The starting design was a helical minibinder of 74 residues, aimed at a bacterial thioredoxin-dependent peroxiredoxin.

Target sequence: MKALEEKLDLSFPVKAVVDGEKWEGPFAELIKRPTVVSVYMRNNTSSCDKQTVQMQTVAEELDKKGIGLIGLSKDTVGSHLKYAAKHGLSFPLVSDPDHLFAQATDSLVEKKMYGKTFLGPTRSAYLLRDDLSLAAAVEKVTSAAHGDELLSLVKEI

Starting design: KRSRLKQIKRLLEEIDYQLDEMEEFMEFLDQQEEKGEEKEEQKREARERLQELRELERELEEMMEEEMEEEERQ

The predicted pose of the binder on its target:
Amino acid sequence: MKALEEKLDLSFPVKAVVDGEKWEGPFAELIKRPTVVSVYMRNNTSSCDKQTVQMQTVAEELDKKGIGLIGLSKDTVGSHLKYAAKHGLSFPLVSDPDHLFAQATDSLVEKKMYGKTFLGPTRSAYLLRDDLSLAAAVEKVTSAAHGDELLSLVKEI
Amino acid sequence: KRSRLKQIKRLLEEIDYQLDEMEEFMEFLDQQEEKGEEKEEQKREARERLQELRELERELEEMMEEEMEEEERQ
């Protein structure tokens, strides 16, 4: 993970769902205010659904504090459209199949299975300032407690 | 000392992390160009383990729902 206070390069292009519509542009354009980016593995799993639903329970409070909220996974924008409608999610969902966010934050995790080593993201969350500096992080999400994790995270600013 | 519901939720979290890793491992294997008996055996073993973990996840989710409904009635 990048050091706290380090500015991140988030200029890479992404596709997303914003306000129920497809959106495309540099990831950095989604960061207009201090913003939490919550990373999950995929739509429609038990733990990731708990994570995203927990994000929704605090979305209004974060918005009142002037803090944005973004969900990010490898899923396609088409999947994100259906997923947001299914669960009533109001925050943007970013499609990141190549794990560009994890690369930009230096947050890929080494994993070992059957004697082989590979890299991938993990369920995590990042508080970014509007200048794209990293203010704080939850390095490993507990899905059922994620709303409280985000409320604690944003106290770092 | 933990409540039954808290213990079930902890087990679910551990299993879901294992599911994430197994699915990523399957994707990693599919990206390798070399094909062979060892790769196919590892995929088969990983798929069997995935099935076991998903079944356990469903059982724990059912137990969690039953426990939540029981607490609501009290």

Its first helix made nearly all the contacts. Binder Glu13, Asp20, Glu23, Glu24 and Glu27 formed salt bridges with the target's Arg123, Arg42, Lys111 and Lys74, while binder Phe25 and Phe28 lay against the target strand and loop running from Met113 to Phe118. All structures and outcomes here were computed, and none was checked by experiment. Each step mutated the binder and was compared with the best design so far.

Step 1 changed leucine 19 to alanine and phenylalanine 28 to tryptophan, and scored above the starting design. Position 19 had no steady target contact in either form. Trp28 packed against the target's Lys116 and Phe118 as the phenylalanine had, while binder Leu29 lost touch with Lys116. The broader ring may have covered that patch better, but the two mutations were not tested apart. Both were carried forward.

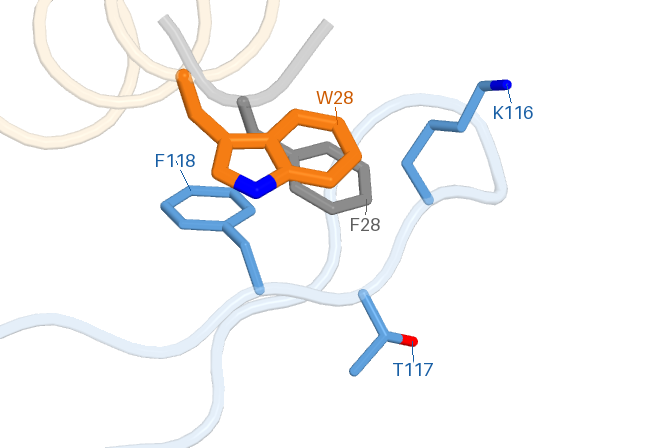
Phenylalanine 28 to tryptophan near Lys116 and Phe118, with the old side chain gray, the new one orange and target residues blue. These views use one predicted model apiece and draw its polar contacts as dashes; the text follows the consensus of the predictions, so the two can differ.

Step 2, arginine 54 to aspartate, lowered predicted affinity. Arg54, on the second helix, had only grazed the target's Thr45, and the aspartate made no lasting contact. So small a change at the interface does not readily explain the drop. Arg54 stayed.

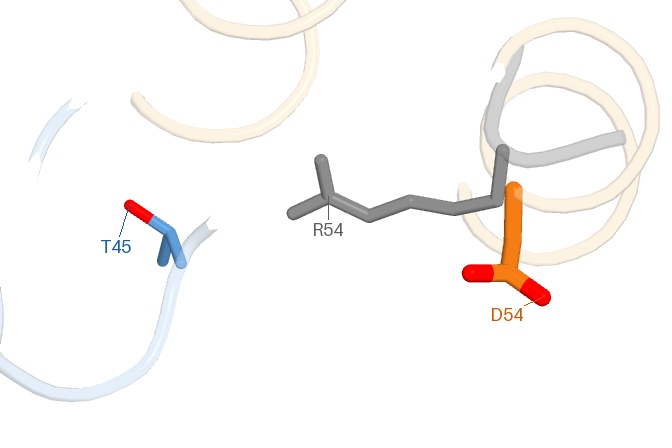
Arginine 54 to aspartate, beside the target's Thr45.

Step 3 paired phenylalanine 25 to histidine with glutamate 45 to methionine, and scored far below the best design so far. The variant could not be placed on the target with confidence. Phe25 had packed among the target's Met113, Tyr114, Lys116 and Phe118, whereas Glu45 only brushed Tyr114. A smaller, more polar ring in that largely nonpolar patch was the likelier cause.

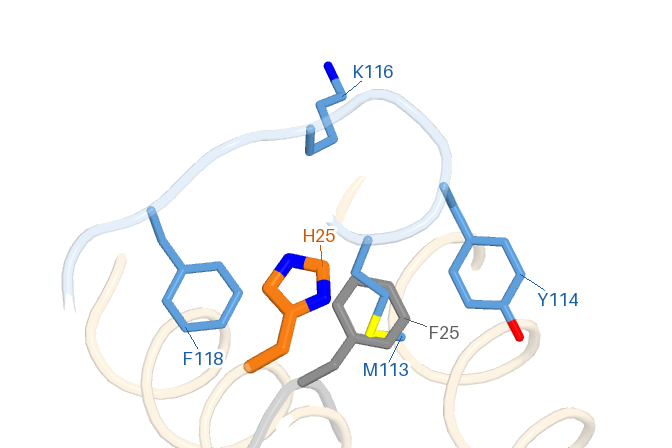
Phenylalanine 25 to histidine, with the target's Met113, Tyr114, Lys116 and Phe118.

In step 4, aspartate 16 to glutamate and glutamate 27 to tyrosine gave a much higher predicted affinity. Asp16 had contacted the target's Ser47 and Lys50. One carbon longer, Glu16 gave up Lys50 but kept Ser47, packed against Arg123 and hydrogen-bonded to the side chain and backbone of Ser143, replacing bonds that binder Glu13 lost. Tyr27 traded salt bridges to the target's Arg42 and Lys74 for packing against Lys74 and His99 and a hydrogen bond to the backbone of Pro97. Either mutation could have driven the gain, and both were kept.

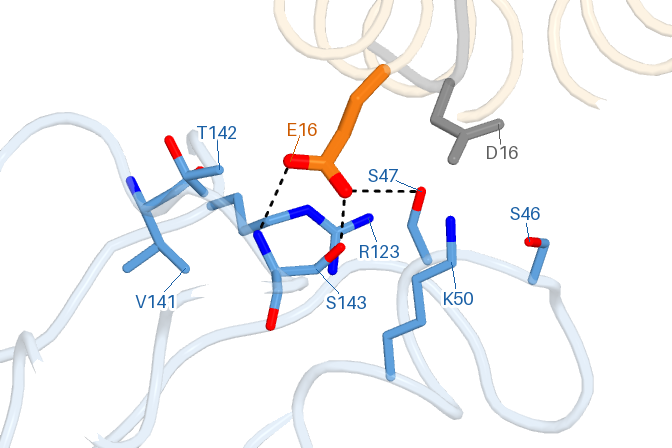
Aspartate 16 to glutamate, with the target's Ser47, Lys50, Arg123 and Ser143.

Step 5 made glutamate 24 to lysine and glutamate 38 to phenylalanine. It scored far below the step 4 design, and no reliable binding mode emerged. Glu24 had rested against the target's Met41, Lys111 and Pro121 and formed a salt bridge with Lys74, so a lysine there would probably be repelled. Glu38 had hardly met the target's Lys116, though a contribution from its replacement cannot be excluded.

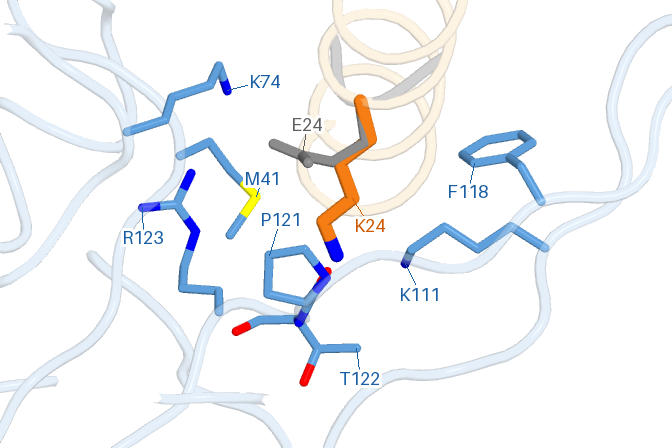
Glutamate 24 to lysine, laid onto the earlier design's pose near the target's Met41, Lys74, Lys111 and Pro121.

Step 6, glutamate 23 to tyrosine, left predicted affinity about the same. A salt bridge with the target's Arg42 gave way to packing against Arg42 and Thr45, and binder Glu16 and Tyr17 each lost some packing. The gains and losses seem to have balanced, and Glu23 was retained.

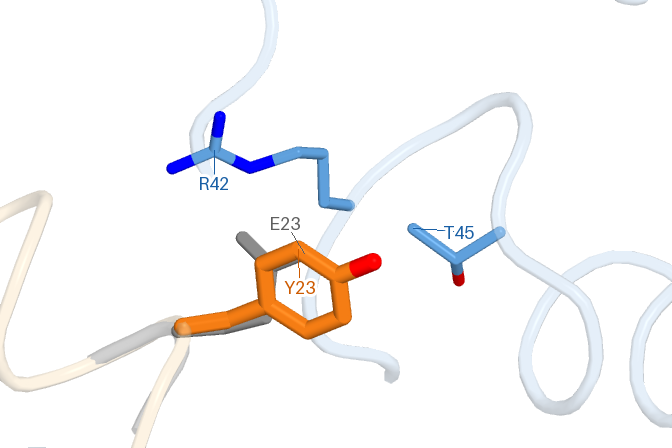
Glutamate 23 to tyrosine, next to the target's Arg42 and Thr45.

With phenylalanine 25 to glutamate in step 7, predicted affinity was much lower. The glutamate still touched the target's Met113 and Tyr114, even hydrogen-bonding to the latter, but no longer reached Phe118. The binder shifted, and its Glu16 stopped packing against the target's Ser47 and Arg123. Made alone, this mutation suggested that a polar contact was a poor substitute for the ring, which probably helped hold the helix in position.

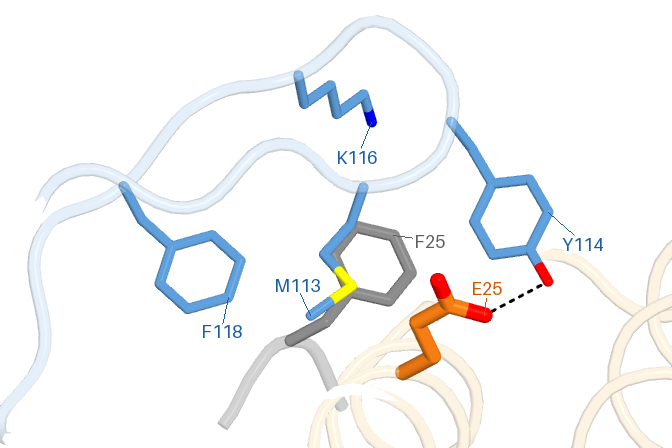
Phenylalanine 25 to glutamate, among the target's Met113, Tyr114, Lys116 and Phe118.

Step 8 combined tyrosine 17 to histidine with glutamate 38 to asparagine, and scored below the best design so far. His17 packed on the target's Lys140 as tyrosine had, and Asn38 made no steady contact. Elsewhere, binder Glu16 lost its hydrogen bond to the target's Ser47, and binder Lys39 came near the like-charged target Lys116. These indirect changes may account for the decline, which could not be assigned to either mutation.

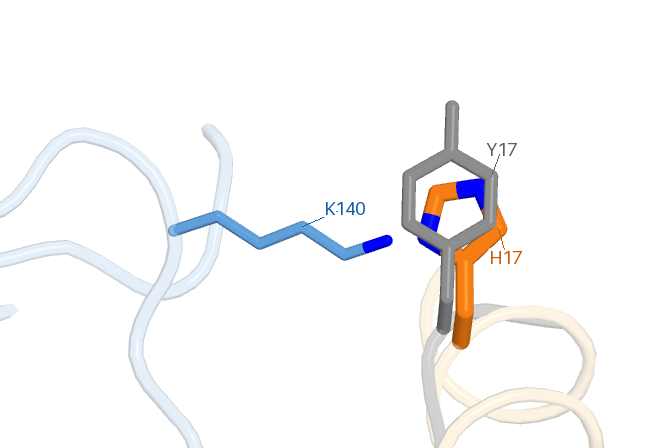
Tyrosine 17 to histidine, against the target's Lys140.

Step 9 changed glutamate 45 to aspartate and glutamate 57 to glutamine, and scored level with the best design so far. Asp45 gained packing and a hydrogen bond with the target's Tyr114, while Gln57 exchanged a salt bridge to the target's Lys50 for a hydrogen bond to Ser47. These polar rearrangements brought no net benefit, and neither was kept.

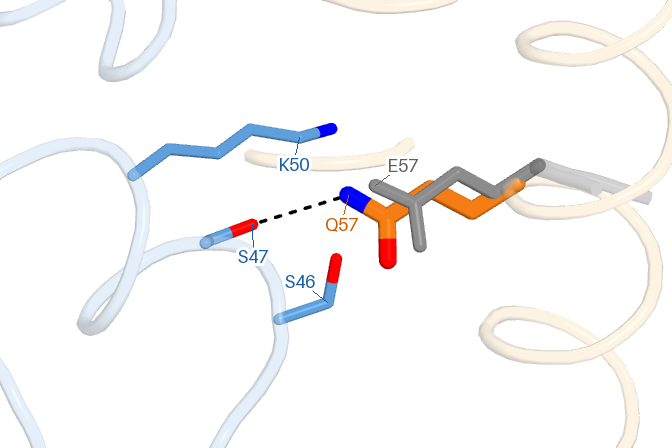
Glutamate 57 to glutamine, near the target's Ser46, Ser47 and Lys50.

Glutamate 16 to arginine and phenylalanine 25 to isoleucine, in step 10, scored far below the step 4 design. The modelled complex was too uncertain to read contacts from. Arginine would bring a positive charge next to the target's Arg123 and probably disrupt the bonds to Ser143, while isoleucine would remove the ring from beside the target's Phe118. Either might have been enough.

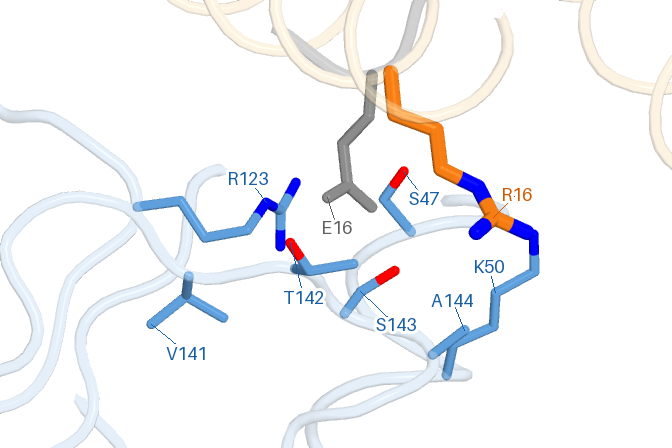
Glutamate 16 to arginine, laid onto the earlier design's pose near the target's Ser47, Arg123 and Ser143.

In step 11, phenylalanine 25 to serine and alanine 46 to tyrosine sharply lowered predicted affinity, leaving no dependable pose. Serine would be too small to cover the target's Met113, Tyr114 and Phe118. Binder Ala46 had sat just at the edge of Tyr114, so a bulky replacement might also have crowded that loop.

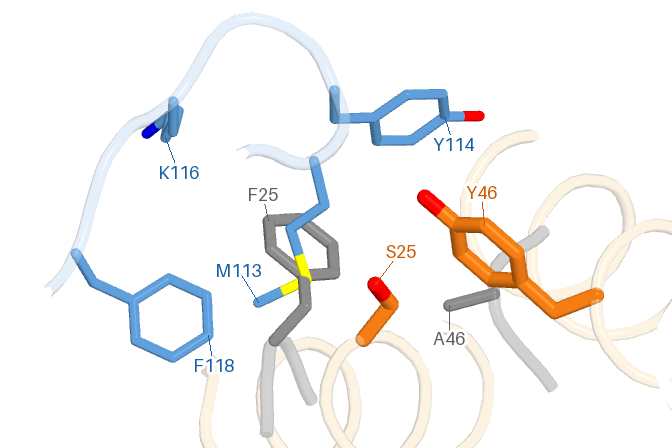
Phenylalanine 25 to serine and alanine 46 to tyrosine, with the target's Met113, Tyr114 and Phe118.

Step 12, glutamate 21 to valine with arginine 54 to tyrosine, made little difference to predicted affinity. Val21 lost the salt bridge with the target's Lys111 but packed against both it and Met113. Tyr54 removed a positive charge from near the target's Arg42 and packed on Ser46. The new packing may have offset the lost ion pair, and the pair of mutations was not adopted.

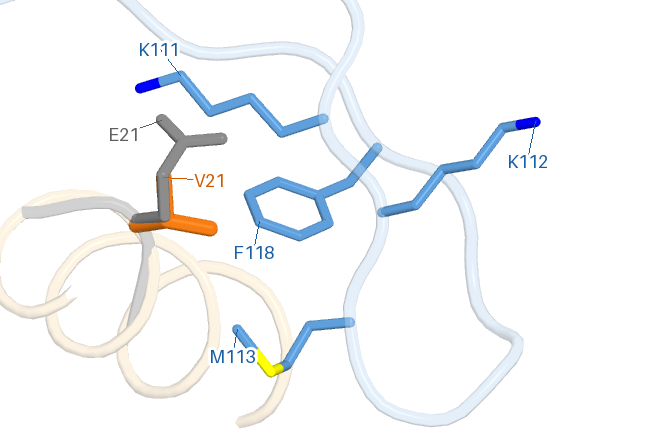
Glutamate 21 to valine, beside the target's Lys111 and Met113.

Step 13 introduced aspartate 20 to proline and phenylalanine 25 to leucine. The variant scored far below the best design so far, and its position on the target was uncertain. Asp20 had packed on the target's Met41 and paired with Arg123. Proline would remove that charge and probably distort the main binding helix, so the result said little about leucine at 25 by itself.

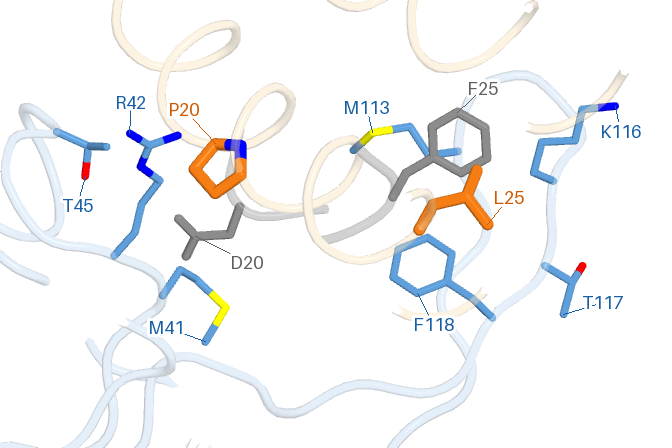
Aspartate 20 to proline and phenylalanine 25 to leucine, with the target's Met41, Arg42, Met113 and Phe118.

Step 14 changed tyrosine 27 to aspartate, and predicted affinity fell steeply. Asp27 formed salt bridges with the target's Arg42 and Lys74, much like the original glutamate, but lost the packing on Lys74 and His99 and the bond to the Pro97 backbone. Binder Glu16 and Glu21 also lost contacts. Despite the positive charges nearby, the tyrosine's ring and reach appeared to be worth more than ion pairs.

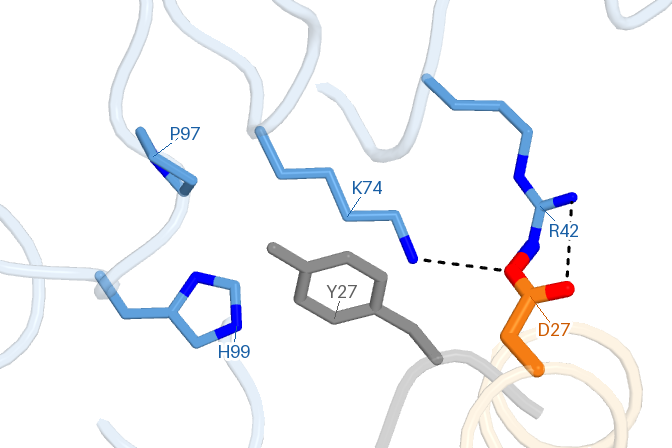
Tyrosine 27 to aspartate, with the target's Arg42, Lys74, Pro97 and His99.

Methionine 22 to leucine and glutamate 38 to aspartate, in step 15, scored about even with the best design so far. Leu22 kept the packing on the target's Met113 but not on Tyr114, and Asp38 lost a marginal contact with the target's Lys116. Neither lost contact seemed to carry much weight, and the design stayed as it was.

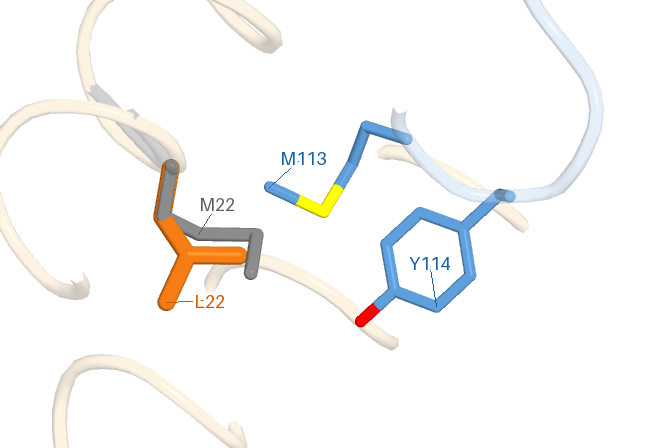
Methionine 22 to leucine, near the target's Met113 and Tyr114.

Step 16 made tyrosine 27 to glutamine and arginine 54 to histidine, and predicted affinity was far lower. Gln27 packed against and hydrogen-bonded to the target's Lys74 but did not reach His99 or Pro97. His54 had no steady contact. The resemblance to step 14 pointed to the missing tyrosine, although position 54 may have contributed.

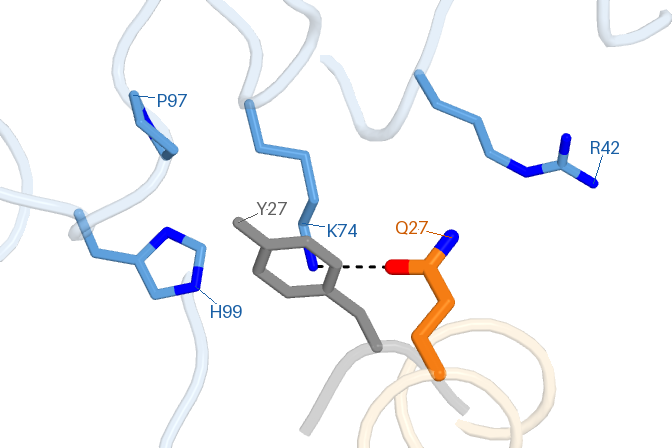
Tyrosine 27 to glutamine, with the target's Lys74, Pro97 and His99.

Step 17, glutamate 57 to tryptophan, scored above the step 4 design. In place of a salt bridge with the target's Lys50, the large ring packed along Ser46, Ser47 and Lys50 on a target helix. Binder Glu16 lost its hydrogen bond to Ser47 but gained a salt bridge with the target's Arg123. The broader contact from the second helix probably explained the gain, and this became the best design so far.

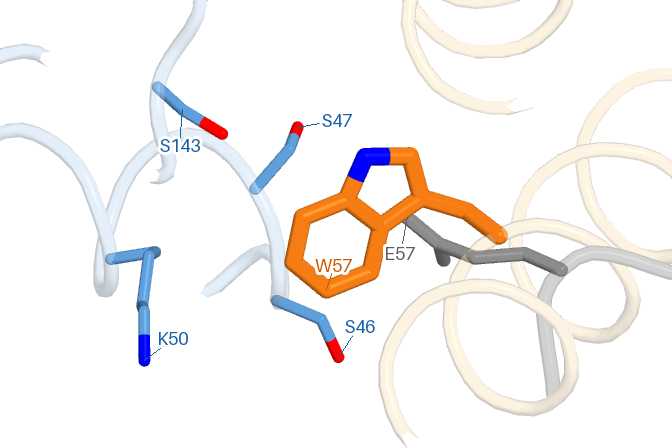
Glutamate 57 to tryptophan, against the target's Ser46, Ser47 and Lys50.

In step 18, glutamate 16 to threonine and glutamine 42 to glutamate scored far below that design, with no trustworthy pose. Short and uncharged, threonine could hardly reproduce the links from Glu16 to the target's Arg123 and Ser143. Gln42 had only skimmed the target's Tyr114 and Lys116, making position 16 the stronger suspect.

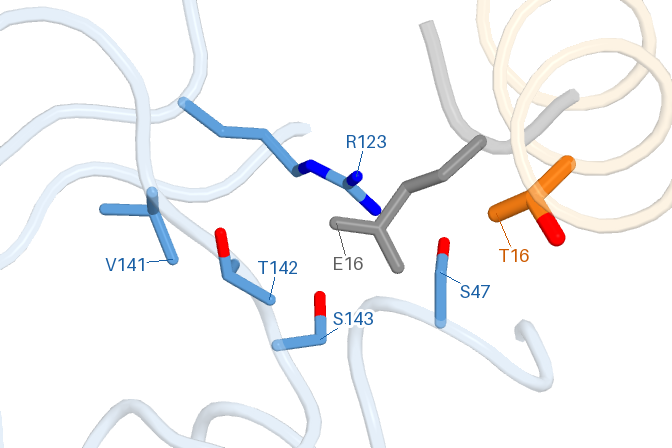
Glutamate 16 to threonine, near the target's Ser47, Arg123 and Ser143.

Step 19 changed glutamate 23 to aspartate and glutamate 59 to arginine, and predicted affinity was essentially unchanged. The shorter acid kept the salt bridges with the target's Arg42 and Lys74, and position 59 made no steady contact with either charge. Neither mutation was carried forward.

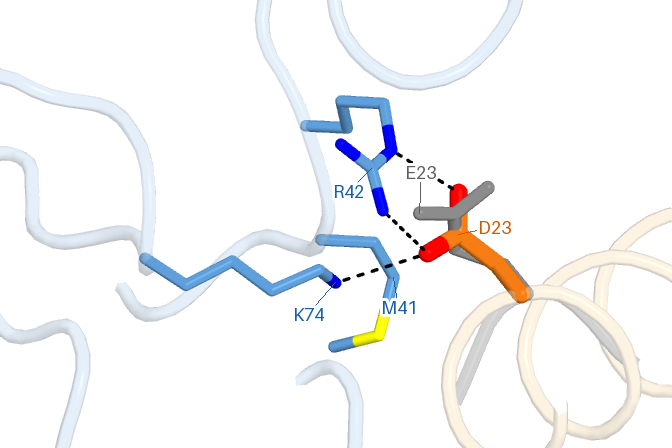
Glutamate 23 to aspartate, with the target's Arg42 and Lys74.

The best design overall came from step 17. It carried Glu16, Ala19, Tyr27, Trp28 and Trp57, scored far above the start and had a confidently predicted interface.

Final design: KRSRLKQIKRLLEEIEYQADEMEEFMYWLDQQEEKGEEKEEQKREARERLQELRELWRELEEMMEEEMEEEERQ

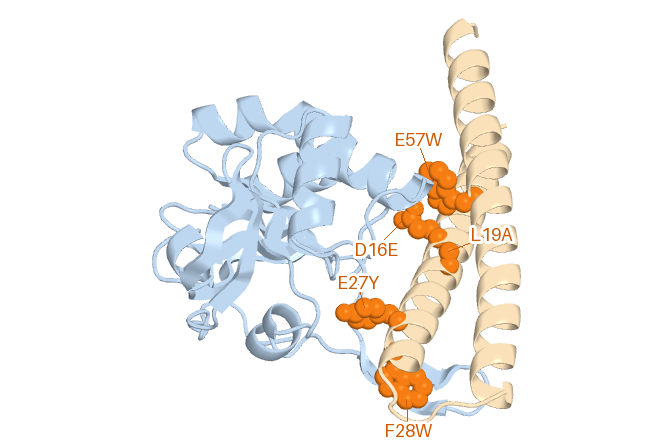
The whole final complex, with the target pale blue, the binder pale orange and side chains that differ from the start as orange spheres.

For this target, the predictions favored a helix with acids facing the basic residues and aromatic rings packed alongside. The clearest preferences, each supported by a single mutation, were phenylalanine at binder position 25 against the target's Met113, Tyr114 and Phe118, tyrosine at 27 reaching Lys74, Pro97 and His99, and tryptophan at 57 along Ser46, Ser47 and Lys50. Evidence from paired mutations also favored a long acid at binder position 16 for the target's Arg123 and Ser143, acids at 20 and 24 for Arg123 and Lys74, and tryptophan at 28 over Lys116 and Phe118.

Binder positions 21, 22, 23 and 59 tolerated the replacements tried. The predictions argued against small or polar residues at 25, aspartate or glutamine at 27, and aspartate at 54. With less certainty, they also disfavored positive charge at 16 or 24, threonine at 16, histidine at 17 and proline within the binding helix. A salt bridge was not automatically the best use of a position: at 27 and 57, the predictions preferred a ring lying against a target lysine to an acid paired with it.